Mutating a nanobody against a Eubacteriales PH domain-containing protein

The target is a PH domain-containing protein from Eubacteriales.

Target sequence: MTKRERDNWIVNIENTAAVIESQLGAAVVEAVFRRYGAHGTGDLRSSDLPDIFSELYAIEADLN

Starting nanobody, numbered sequentially along the chain: QVQLVESGGGLVQAGGSLRLSCAASGFISSNYVTHWYRQAPGKEREWVAAIGSRSSSTHYADSVKGRFTISRDNAKNTVYLQMNSLKPEDTAVYYCNVDEVIGPGEFEQYWGQGTQVTVSA

The two are predicted to dock like this:
Amino acid sequence: MTKRERDNWIVNIENTAAVIESQLGAAVVEAVFRRYGAHGTGDLRSSDLPDIFSELYAIEADLN
Amino acid sequence: QVQLVESGGGLVQAGGSLRLSCAASGFISSNYVTHWYRQAPGKEREWVAAIGSRSSSTHYADSVKGRFTISRDNAKNTVYLQMNSLKPEDTAVYYCNVDEVIGPGEFEQYWGQGTQVTVSA
């Protein structure tokens, strides 16, 4: 994964996480990151980025 | 239809500054990332910076980090690129790009027509 591709995933993850955090709280987002062994976007493995984005996307979609 | 209009380009001496604007009109969802790209004559288009629509998350290419700043004004639906300490190698047409999320791994792209930045030695 190129740096550009990684950065694009990270921005999308942070964009989605911000909405979940505002509606459900930071603890929900933190728990998702911990399941991937991370404390934030900076220590996510590149191989996990599509999977964590898909999970966060599904959580946001269920808020409706 | 989504339209993106870049502005703020021009001629500037090396060491100078410019601020580019990307104004969006039309309907886009709230789930997108705005990018700046640039392309010099005879070269491939190069990614420069990105900012999310719903966070203050920003990312930069190594070649511009510390010199360029991307920012967003939600009230004006406008993204800015502040370019400081400009060098002749920054000379390019700068393009605004919106990458809209339409599914979990599905994206749709919109492009502006570009604005010329010329940095003289």
């Amino acid at each position: 994964m190129t740096k550009r591709e990684r950065d694009n995933w990270i921005v999308n993850i942070e964009n989605t996480a911000a909405v979940i955090e505002s509606q459900l709280g930071a603890a929900v987002v933190e728990a998702v990151f911990r399941r991937y062994g991370a404390h934030g976007t900076g220590d996510l493995r590149s191989s996990d980025l599509p999977d964590i984005f898909s999970e966060l996307y599904a959580i946001e979609a269920d808020l409706n | 239809q989504v339209q993106l209009v870049e502005s703020g380009g021009g001629l500037v001496q090396a060491g100078g500054s410019l601020r580019l604007s990307c104004a969006a009109s039309g309907f886009i969802s709230s789930n997108y990332v705005t990018h700046w790209y640039r392309q010099a004559p005879g070269k491939e288009r190069e990614w420069v910076a990105a900012i999310g629509s719903r966070s203050s998350s920003t990312h930069y290419a190594d070649s511009v980090k510390g010199r360029f700043t991307i920012s967003r004004d939600n009230a004006k639906n406008t993204v800015y690129l502040q370019m400081n300490s400009l060098k002749p190698e920054d000379t390019a047409v700068y393009y605004c790009n919106v990458d809209e999320v339409i599914g979990p791994g599905e994206f749709e792209q919109y492009w502006g027509q570009g604005t010329q930045v010329t940095v003289s030695a």

Every structure and every change in binding described here is a computer prediction, not a measurement.

1. The first step is Ser53Phe + Gly103Ala. In the binder's CDR2, Ser53 makes backbone and side-chain hydrogen bonds to target Asn15, while Gly103 in CDR3 grazes target Phe53 and Tyr57. The pair scores far below the starting design, which remains the running best. The variant cannot be placed reliably on the target. Phenylalanine lacks serine's hydroxyl and alanine restricts a flexible backbone, so either could be responsible.

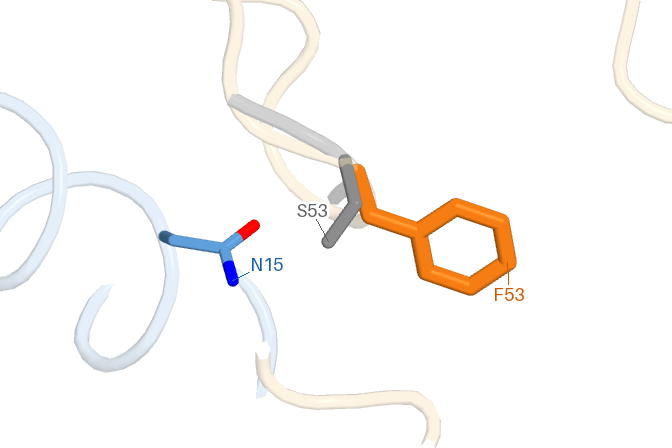
Ser53Phe beside target Asn15, with the old side chain gray, the new one orange and the target blue. Each close-up shows one of several predicted models, with close polar atoms joined by dashes; the description keeps to bonds found in a majority of the models.

2. Phe107Lys replaces a CDR3 ring that rests against target Trp9 and Asn12. Predicted affinity is much lower, and no dependable binding arrangement emerges. Lysine probably makes a poor substitute because it offers a charge and a flexible chain where the target's tryptophan had a flat, nonpolar partner.

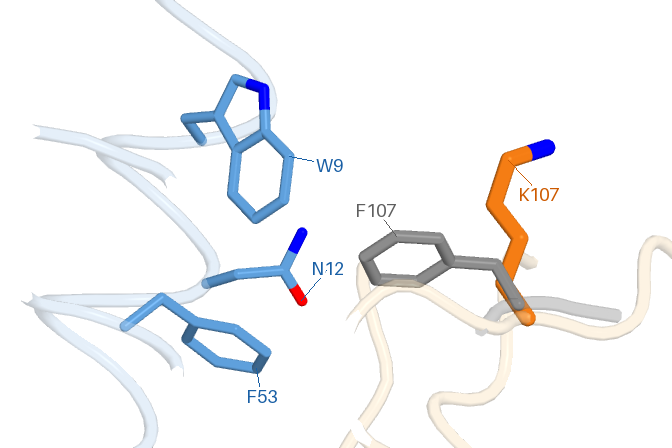
Phe107Lys laid onto the earlier pose, with target Trp9, Asn12 and Phe53.

3. Arg54Ser + Val101Phe alters two loops. Arg54 in CDR2 touches target Asn15 and Val19, with a backbone hydrogen bond to the former and a salt bridge to target Glu60. Val101 in CDR3 lies against target Phe53 and Tyr57. The step is predicted to impair binding severely, and the new contacts are uncertain. Serine cannot keep the salt bridge, and phenylalanine may crowd the target's rings.

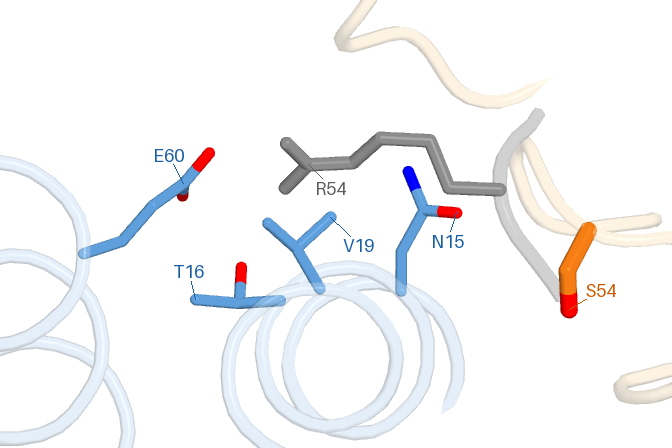
Arg54Ser laid onto the earlier pose, with target Asn15, Val19 and Glu60.

4. Arg54Asn + His59Phe changes the same arginine along with a CDR2 histidine that contacts target Asp7, Ile10 and Val11. The variant scores below the running best, with its placement unresolved. Both replacements of Arg54 remove a positive charge near target Glu60, a plausible shared cost, though neither is tested alone.

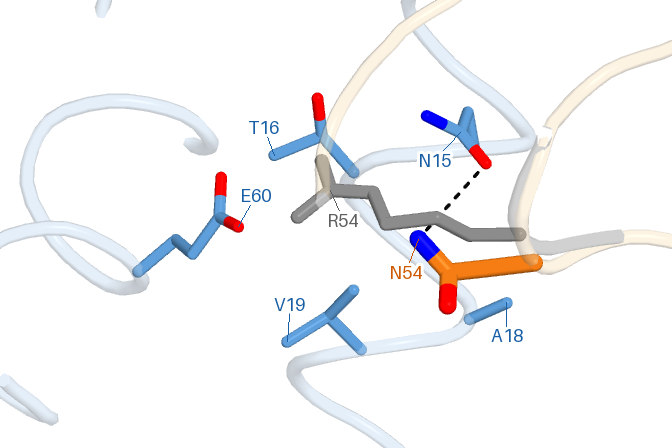
Arg54Asn near target Asn15, Val19 and Glu60.

5. In Asn31Leu + Asp99Glu, the CDR1 asparagine hydrogen-bonds to target Asn15, and the CDR3 aspartate has no lasting contact. The pair is predicted to boost binding and becomes the running best. Leu31 nestles against target Asn15, Thr16 and Glu60, Glu99 hydrogen-bonds to target Asn8 and Asn12, and binder Ser55 gains contact with target Glu14. Glutamate's extra methylene probably supplies the reach that aspartate lacked, while leucine covers more surface. Their contributions cannot be separated.

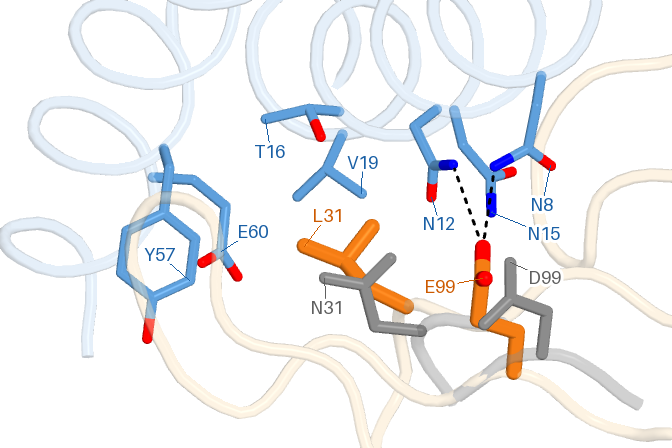
Asn31Leu + Asp99Glu with target Asn8, Asn12, Asn15, Thr16 and Glu60.

6. Next comes Tyr32Asp + Gly52Lys. Tyr32 in CDR1 has a backbone hydrogen bond to target Asn15, and Gly52 in CDR2 lightly brushes target Val11 and Asn15. These mutations are predicted to be very damaging, and they yield no trustworthy complex. Lysine may not fit in a space left by glycine, and losing the tyrosine ring may unsettle CDR1.

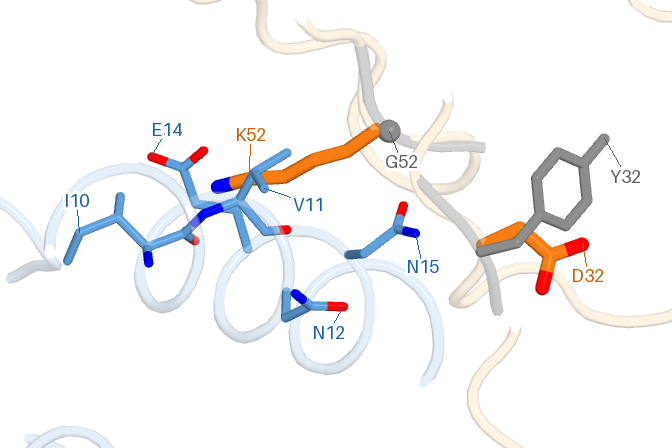
Tyr32Asp + Gly52Lys laid onto the earlier pose, with target Val11, Glu14 and Asn15.

7. Leu31Pro + Ser57Thr replaces the leucine lying on target Asn15, Thr16 and Glu60, plus a CDR2 serine that hydrogen-bonds to target Glu14. Predicted affinity is lower than for the running best. The geometry is too uncertain to show why, although proline could distort the CDR1 backbone.

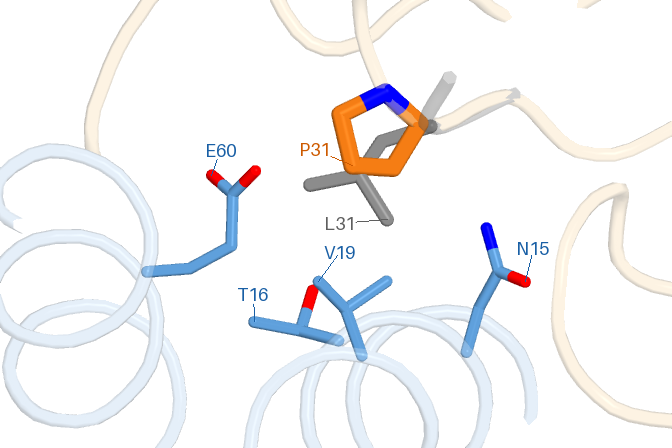
Leu31Pro with target Asn15, Thr16, Val19 and Glu60.

8. Leu31Ile + Pro104Thr changes that leucine together with a CDR3 proline that sits against target Ser54 and Tyr57. The step is predicted to diminish binding, and it gives no reliable set of contacts. Isoleucine branches closer to the backbone than leucine and may fit differently, while removing proline may loosen CDR3.

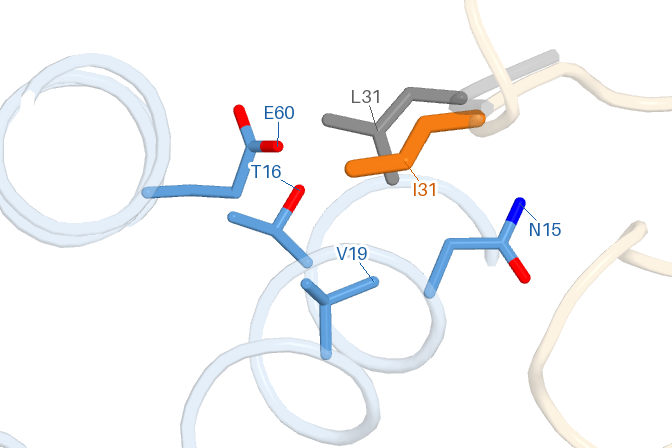
Leu31Ile with target Asn15, Thr16, Val19 and Glu60.

9. Ile102Leu alters a CDR3 residue that only skims target Tyr57. It is predicted to be tolerated, scoring about level with the running best, and is not carried forward. Leu102 stays just as peripheral, though binder Leu31 picks up contact with target Tyr57. Branching probably matters little in a side chain so weakly engaged.

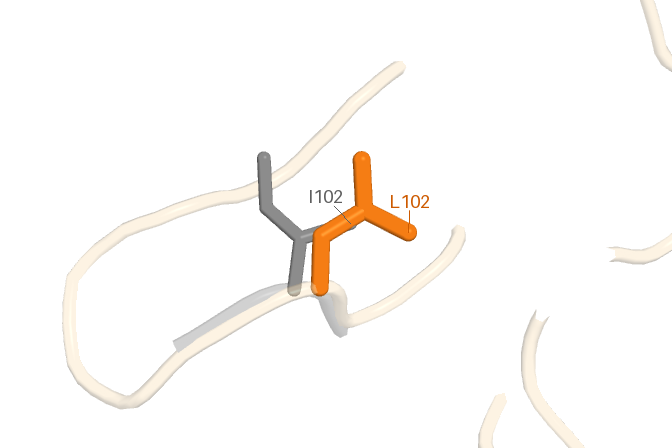
Ile102Leu, with no target residue close enough to draw.

10. Leu31Tyr + Ile51Tyr puts rings in place of the leucine on target Asn15, Thr16 and Glu60 and a CDR2 isoleucine that just reaches target Val11. This variant scores below the running best. Tyr31 contacts target Val19 and Glu60 and hydrogen-bonds to the latter, while Tyr51 remains marginal. Binder Ser53, however, loses a hydrogen bond to target Asn15. The new bond may not repay the looser hold on that asparagine.

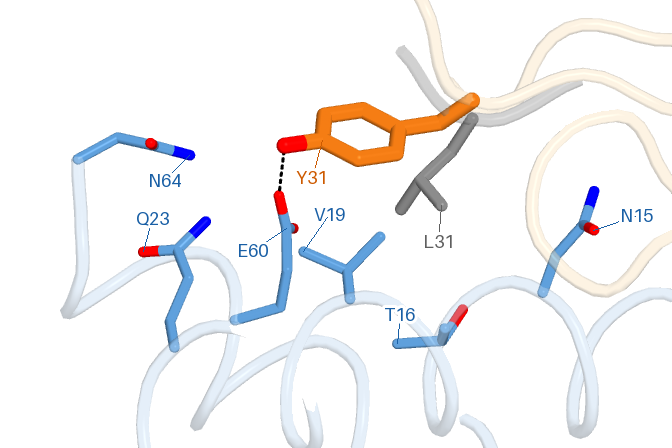
Leu31Tyr with target Asn15, Thr16, Val19 and Glu60.

11. Both mutations in Ser53Gln + Ser56Pro fall in CDR2, where Ser53 has its two kinds of hydrogen bond to target Asn15 and Ser56 has no consistent partner. Predicted affinity is much higher, making this the running best. Gln53 keeps only the backbone bond, and Pro56 makes no stable contact. Binder Val33 gains contact with target Asn12, and framework Trp47 with target Asp7, while binder Leu31 and Arg54 stop packing against target Asn15. These shifts do not readily explain so large a gain. Proline may hold the loop in a favorable shape, but its effect is not isolated.

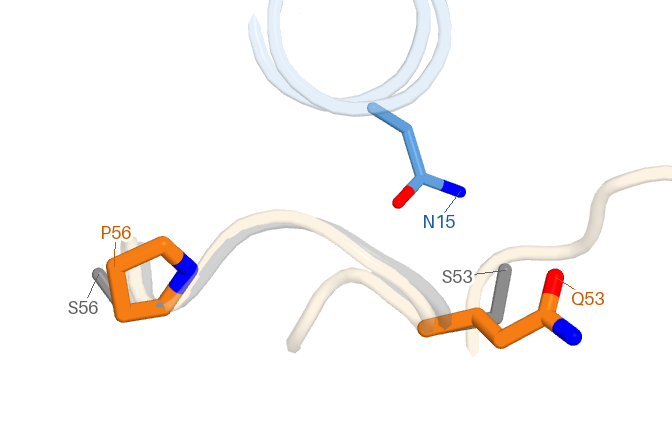
Ser53Gln + Ser56Pro with target Asn15.

12. Gly52Asp + Phe107Asp introduces two acids. Gly52 lies at the edge of target Val11 and Asn15, and Phe107 now leans on target Trp9, Asn12 and Phe53. The pair scores far below the running best, with no convincing placement. Together with steps 2 and 6, this suggests that position 107 is ill suited to either charge and that position 52 has little room.

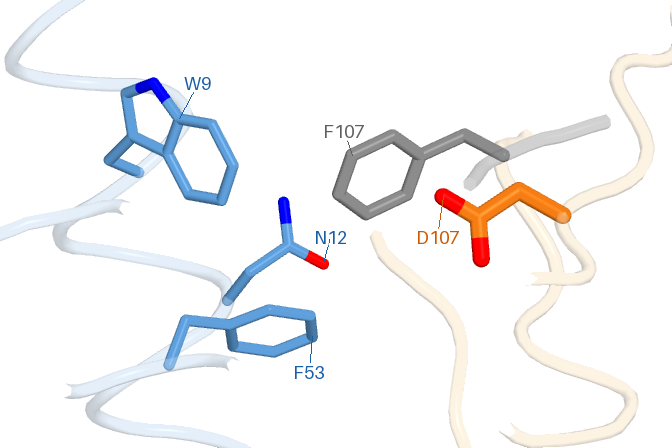
Phe107Asp laid onto the earlier pose, with target Trp9, Asn12 and Phe53.

13. Ser55Tyr + Gly103Phe enlarges two small residues. Ser55 in CDR2 touches target Glu14 and has a backbone hydrogen bond to target Asn15, while Gly103 grazes target Phe53 and Tyr57. The step is predicted to diminish binding greatly, leaving the interface undefined. Crowding at either site is plausible, and as in step 1, CDR3 may miss glycine's flexibility.

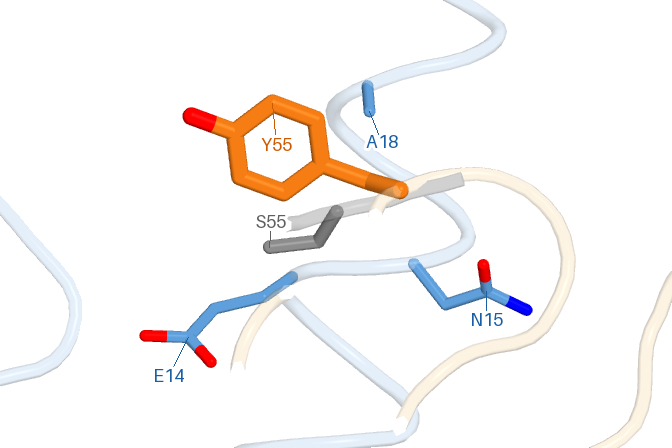
Ser55Tyr with target Glu14, Asn15 and Ala18.

14. Ser55Asn changes only that serine beside target Glu14 and Asn15. It is predicted to impair binding. Asn55 retains both the packing and the backbone bond, so the contacts offer no explanation. Serine's compact, hydroxyl-bearing side chain may simply suit this part of the loop better.

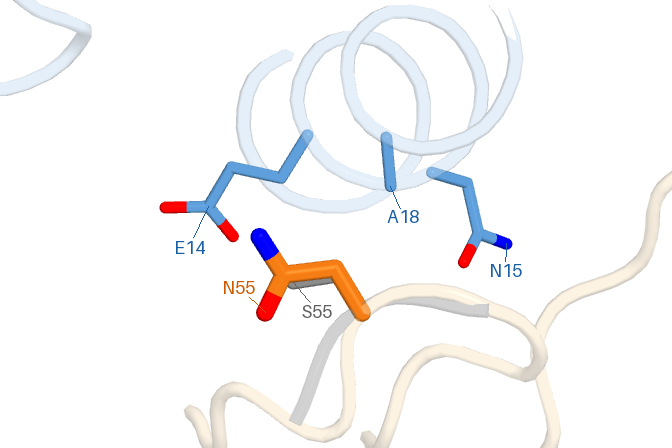
Ser55Asn with target Glu14, Asn15 and Ala18.

15. Val33Thr + Ser55Ala alters the same serine and a CDR1 valine resting on target Val11 and Asn12. Predicted affinity is lower. Both new residues keep the old contacts, although binder Leu31 loses touch with target Val19. The cost may come from placing a hydroxyl beside the target's nonpolar Val11, or from removing the one at binder position 55.

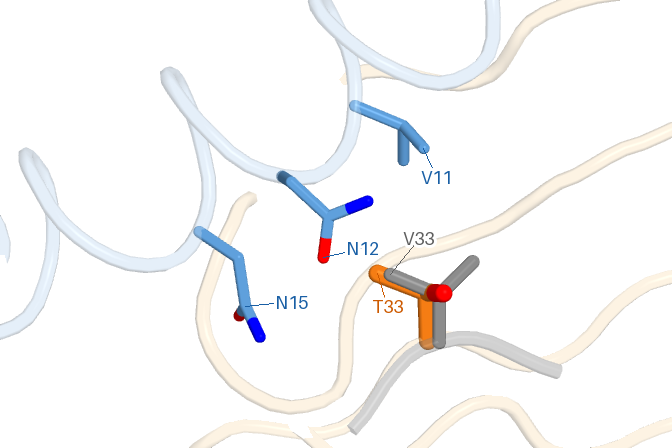
Val33Thr with target Val11, Asn12 and Asn15.

16. Leu31Phe + Tyr32Asp changes neighbors in CDR1. In the running best, Leu31 contacts target Thr16, Val19 and Glu60, and Tyr32 has its backbone bond to target Asn15. The combination is predicted to be highly damaging. Phe31 finds no lasting partner and Asp32 loses the bond, although binder Ser57 gains packing against target Glu14. Tyr32Asp also appears in step 6, which hints that a side chain can help position a backbone bond.

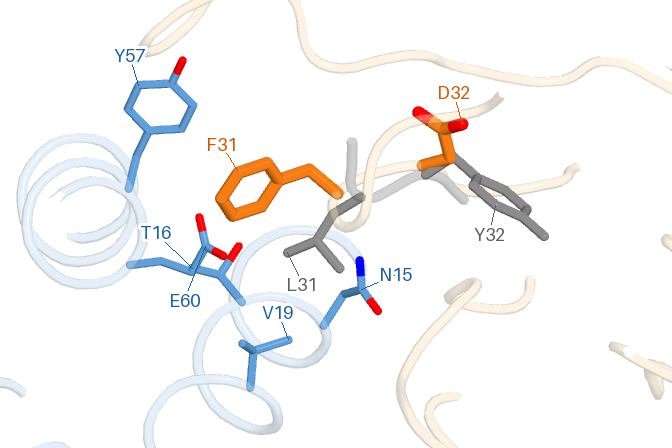
Leu31Phe + Tyr32Asp with target Asn15, Thr16, Val19, Tyr57 and Glu60.

17. Leu31Ile + Tyr32Phe starts from the same two residues and the same contacts. It scores below the running best. Phe32 preserves the backbone bond, but Ile31 reaches only target Thr16. Binder Ser55 gains packing against target Asn15, and binder Trp47 parts from target Asp7. The loss is smaller than in step 16, consistent with a ring at position 32 supporting the loop, while isoleucine seems to cover less surface than leucine.

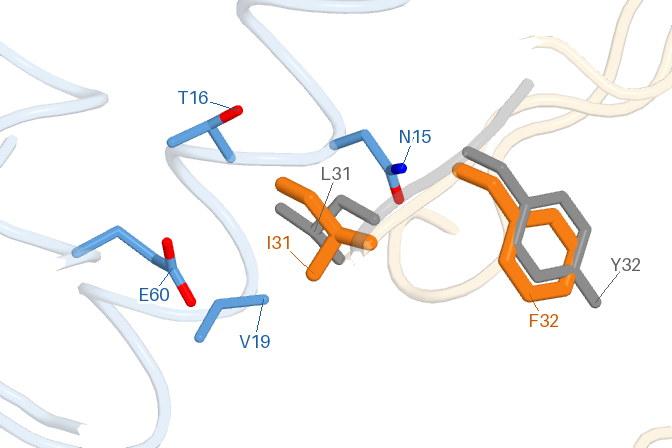
Leu31Ile + Tyr32Phe with target Asn15, Thr16, Val19 and Glu60.

18. In Ile28Thr + Gln53Asn, the CDR1 isoleucine has no regular target contact, and the glutamine has only its backbone bond to target Asn15. The pair is predicted to be advantageous and becomes the running best. Thr28 stays unengaged, while Asn53 adds a side-chain hydrogen bond to target Asn15. Binder Leu31 and Arg54 pack against that residue again, with Leu31 giving up target Val19. The shorter amide probably meets its partner at a better distance, though Thr28 may contribute indirectly.

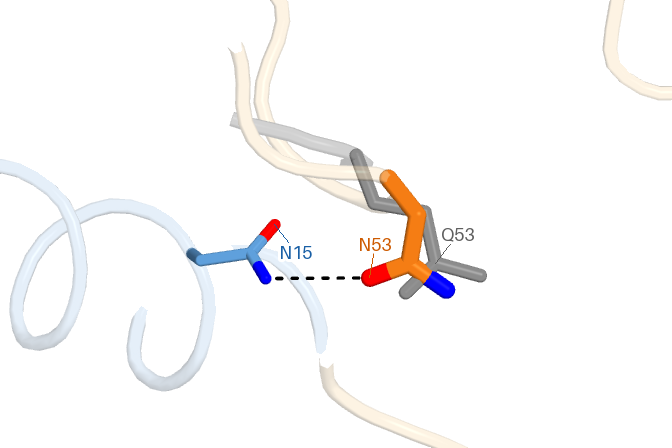
Gln53Asn beside target Asn15.

19. Ser30Arg replaces a CDR1 serine that hydrogen-bonds to target Glu60. The mutation is predicted to improve binding and is kept. Arg30 forms a salt bridge with that glutamate and reaches target Asn64, while binder Arg54 loses its packing against target Asn15. This gain belongs to a single mutation, probably because a long, positive side chain both complements the acid and touches additional surface.

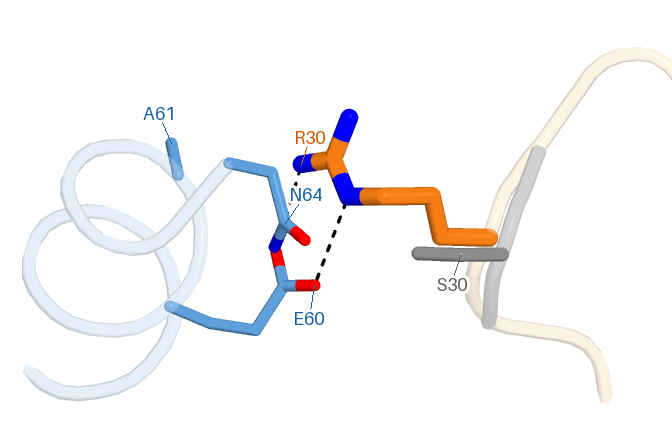
Ser30Arg with target Glu60, Ala61 and Asn64.

The best design overall is the one from step 19. It carries Ile28Thr + Ser30Arg + Asn31Leu + Ser53Asn + Ser56Pro + Asp99Glu, scores far above the starting nanobody and has a confidently predicted interface.

Final sequence: QVQLVESGGGLVQAGGSLRLSCAASGFTSRLYVTHWYRQAPGKEREWVAAIGNRSPSTHYADSVKGRFTISRDNAKNTVYLQMNSLKPEDTAVYYCNVEEVIGPGEFEQYWGQGTQVTVSA

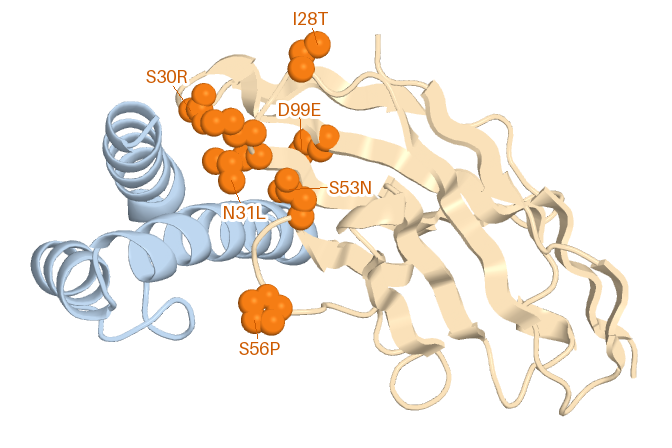
The final complex, with the target pale blue, the binder pale orange and the side chains that differ from the start as orange spheres.

The predictions favor a binder that surrounds Asn15 on the target's helical surface. Binder residues 32, 53, 54 and 55 all make backbone hydrogen bonds to it, so loop shape probably matters alongside side-chain chemistry. The favored combination has leucine at 31, an aromatic ring at 32, glycine at 52, asparagine at 53, arginine at 54, serine at 55 and proline at 56. Of these, only Ser55 is supported by a mutation made alone.

Around that center, the predictions favor polar side chains long enough to reach their partners: Arg30 for target Glu60, and Glu99 for target Asn8 and Asn12. Nonpolar residues cover the target's hydrophobic side chains, with Val33 on target Val11, Val101 and Pro104 on target Tyr57, and Phe107 on target Trp9 and Phe53. Binder His35, Tyr37 and His59 add hydrogen bonds to target Asn8, Arg4 and Glu14, respectively.

The clearest thing to avoid is a charge in place of the binder's Phe107. With less certainty, because the mutations come in pairs, the predictions also disfavor aspartate at 32, replacing the glycines at 52 and 103, removing Arg54, adding rings at 53 or 55, and exchanging Leu31 for proline, isoleucine or an aromatic residue.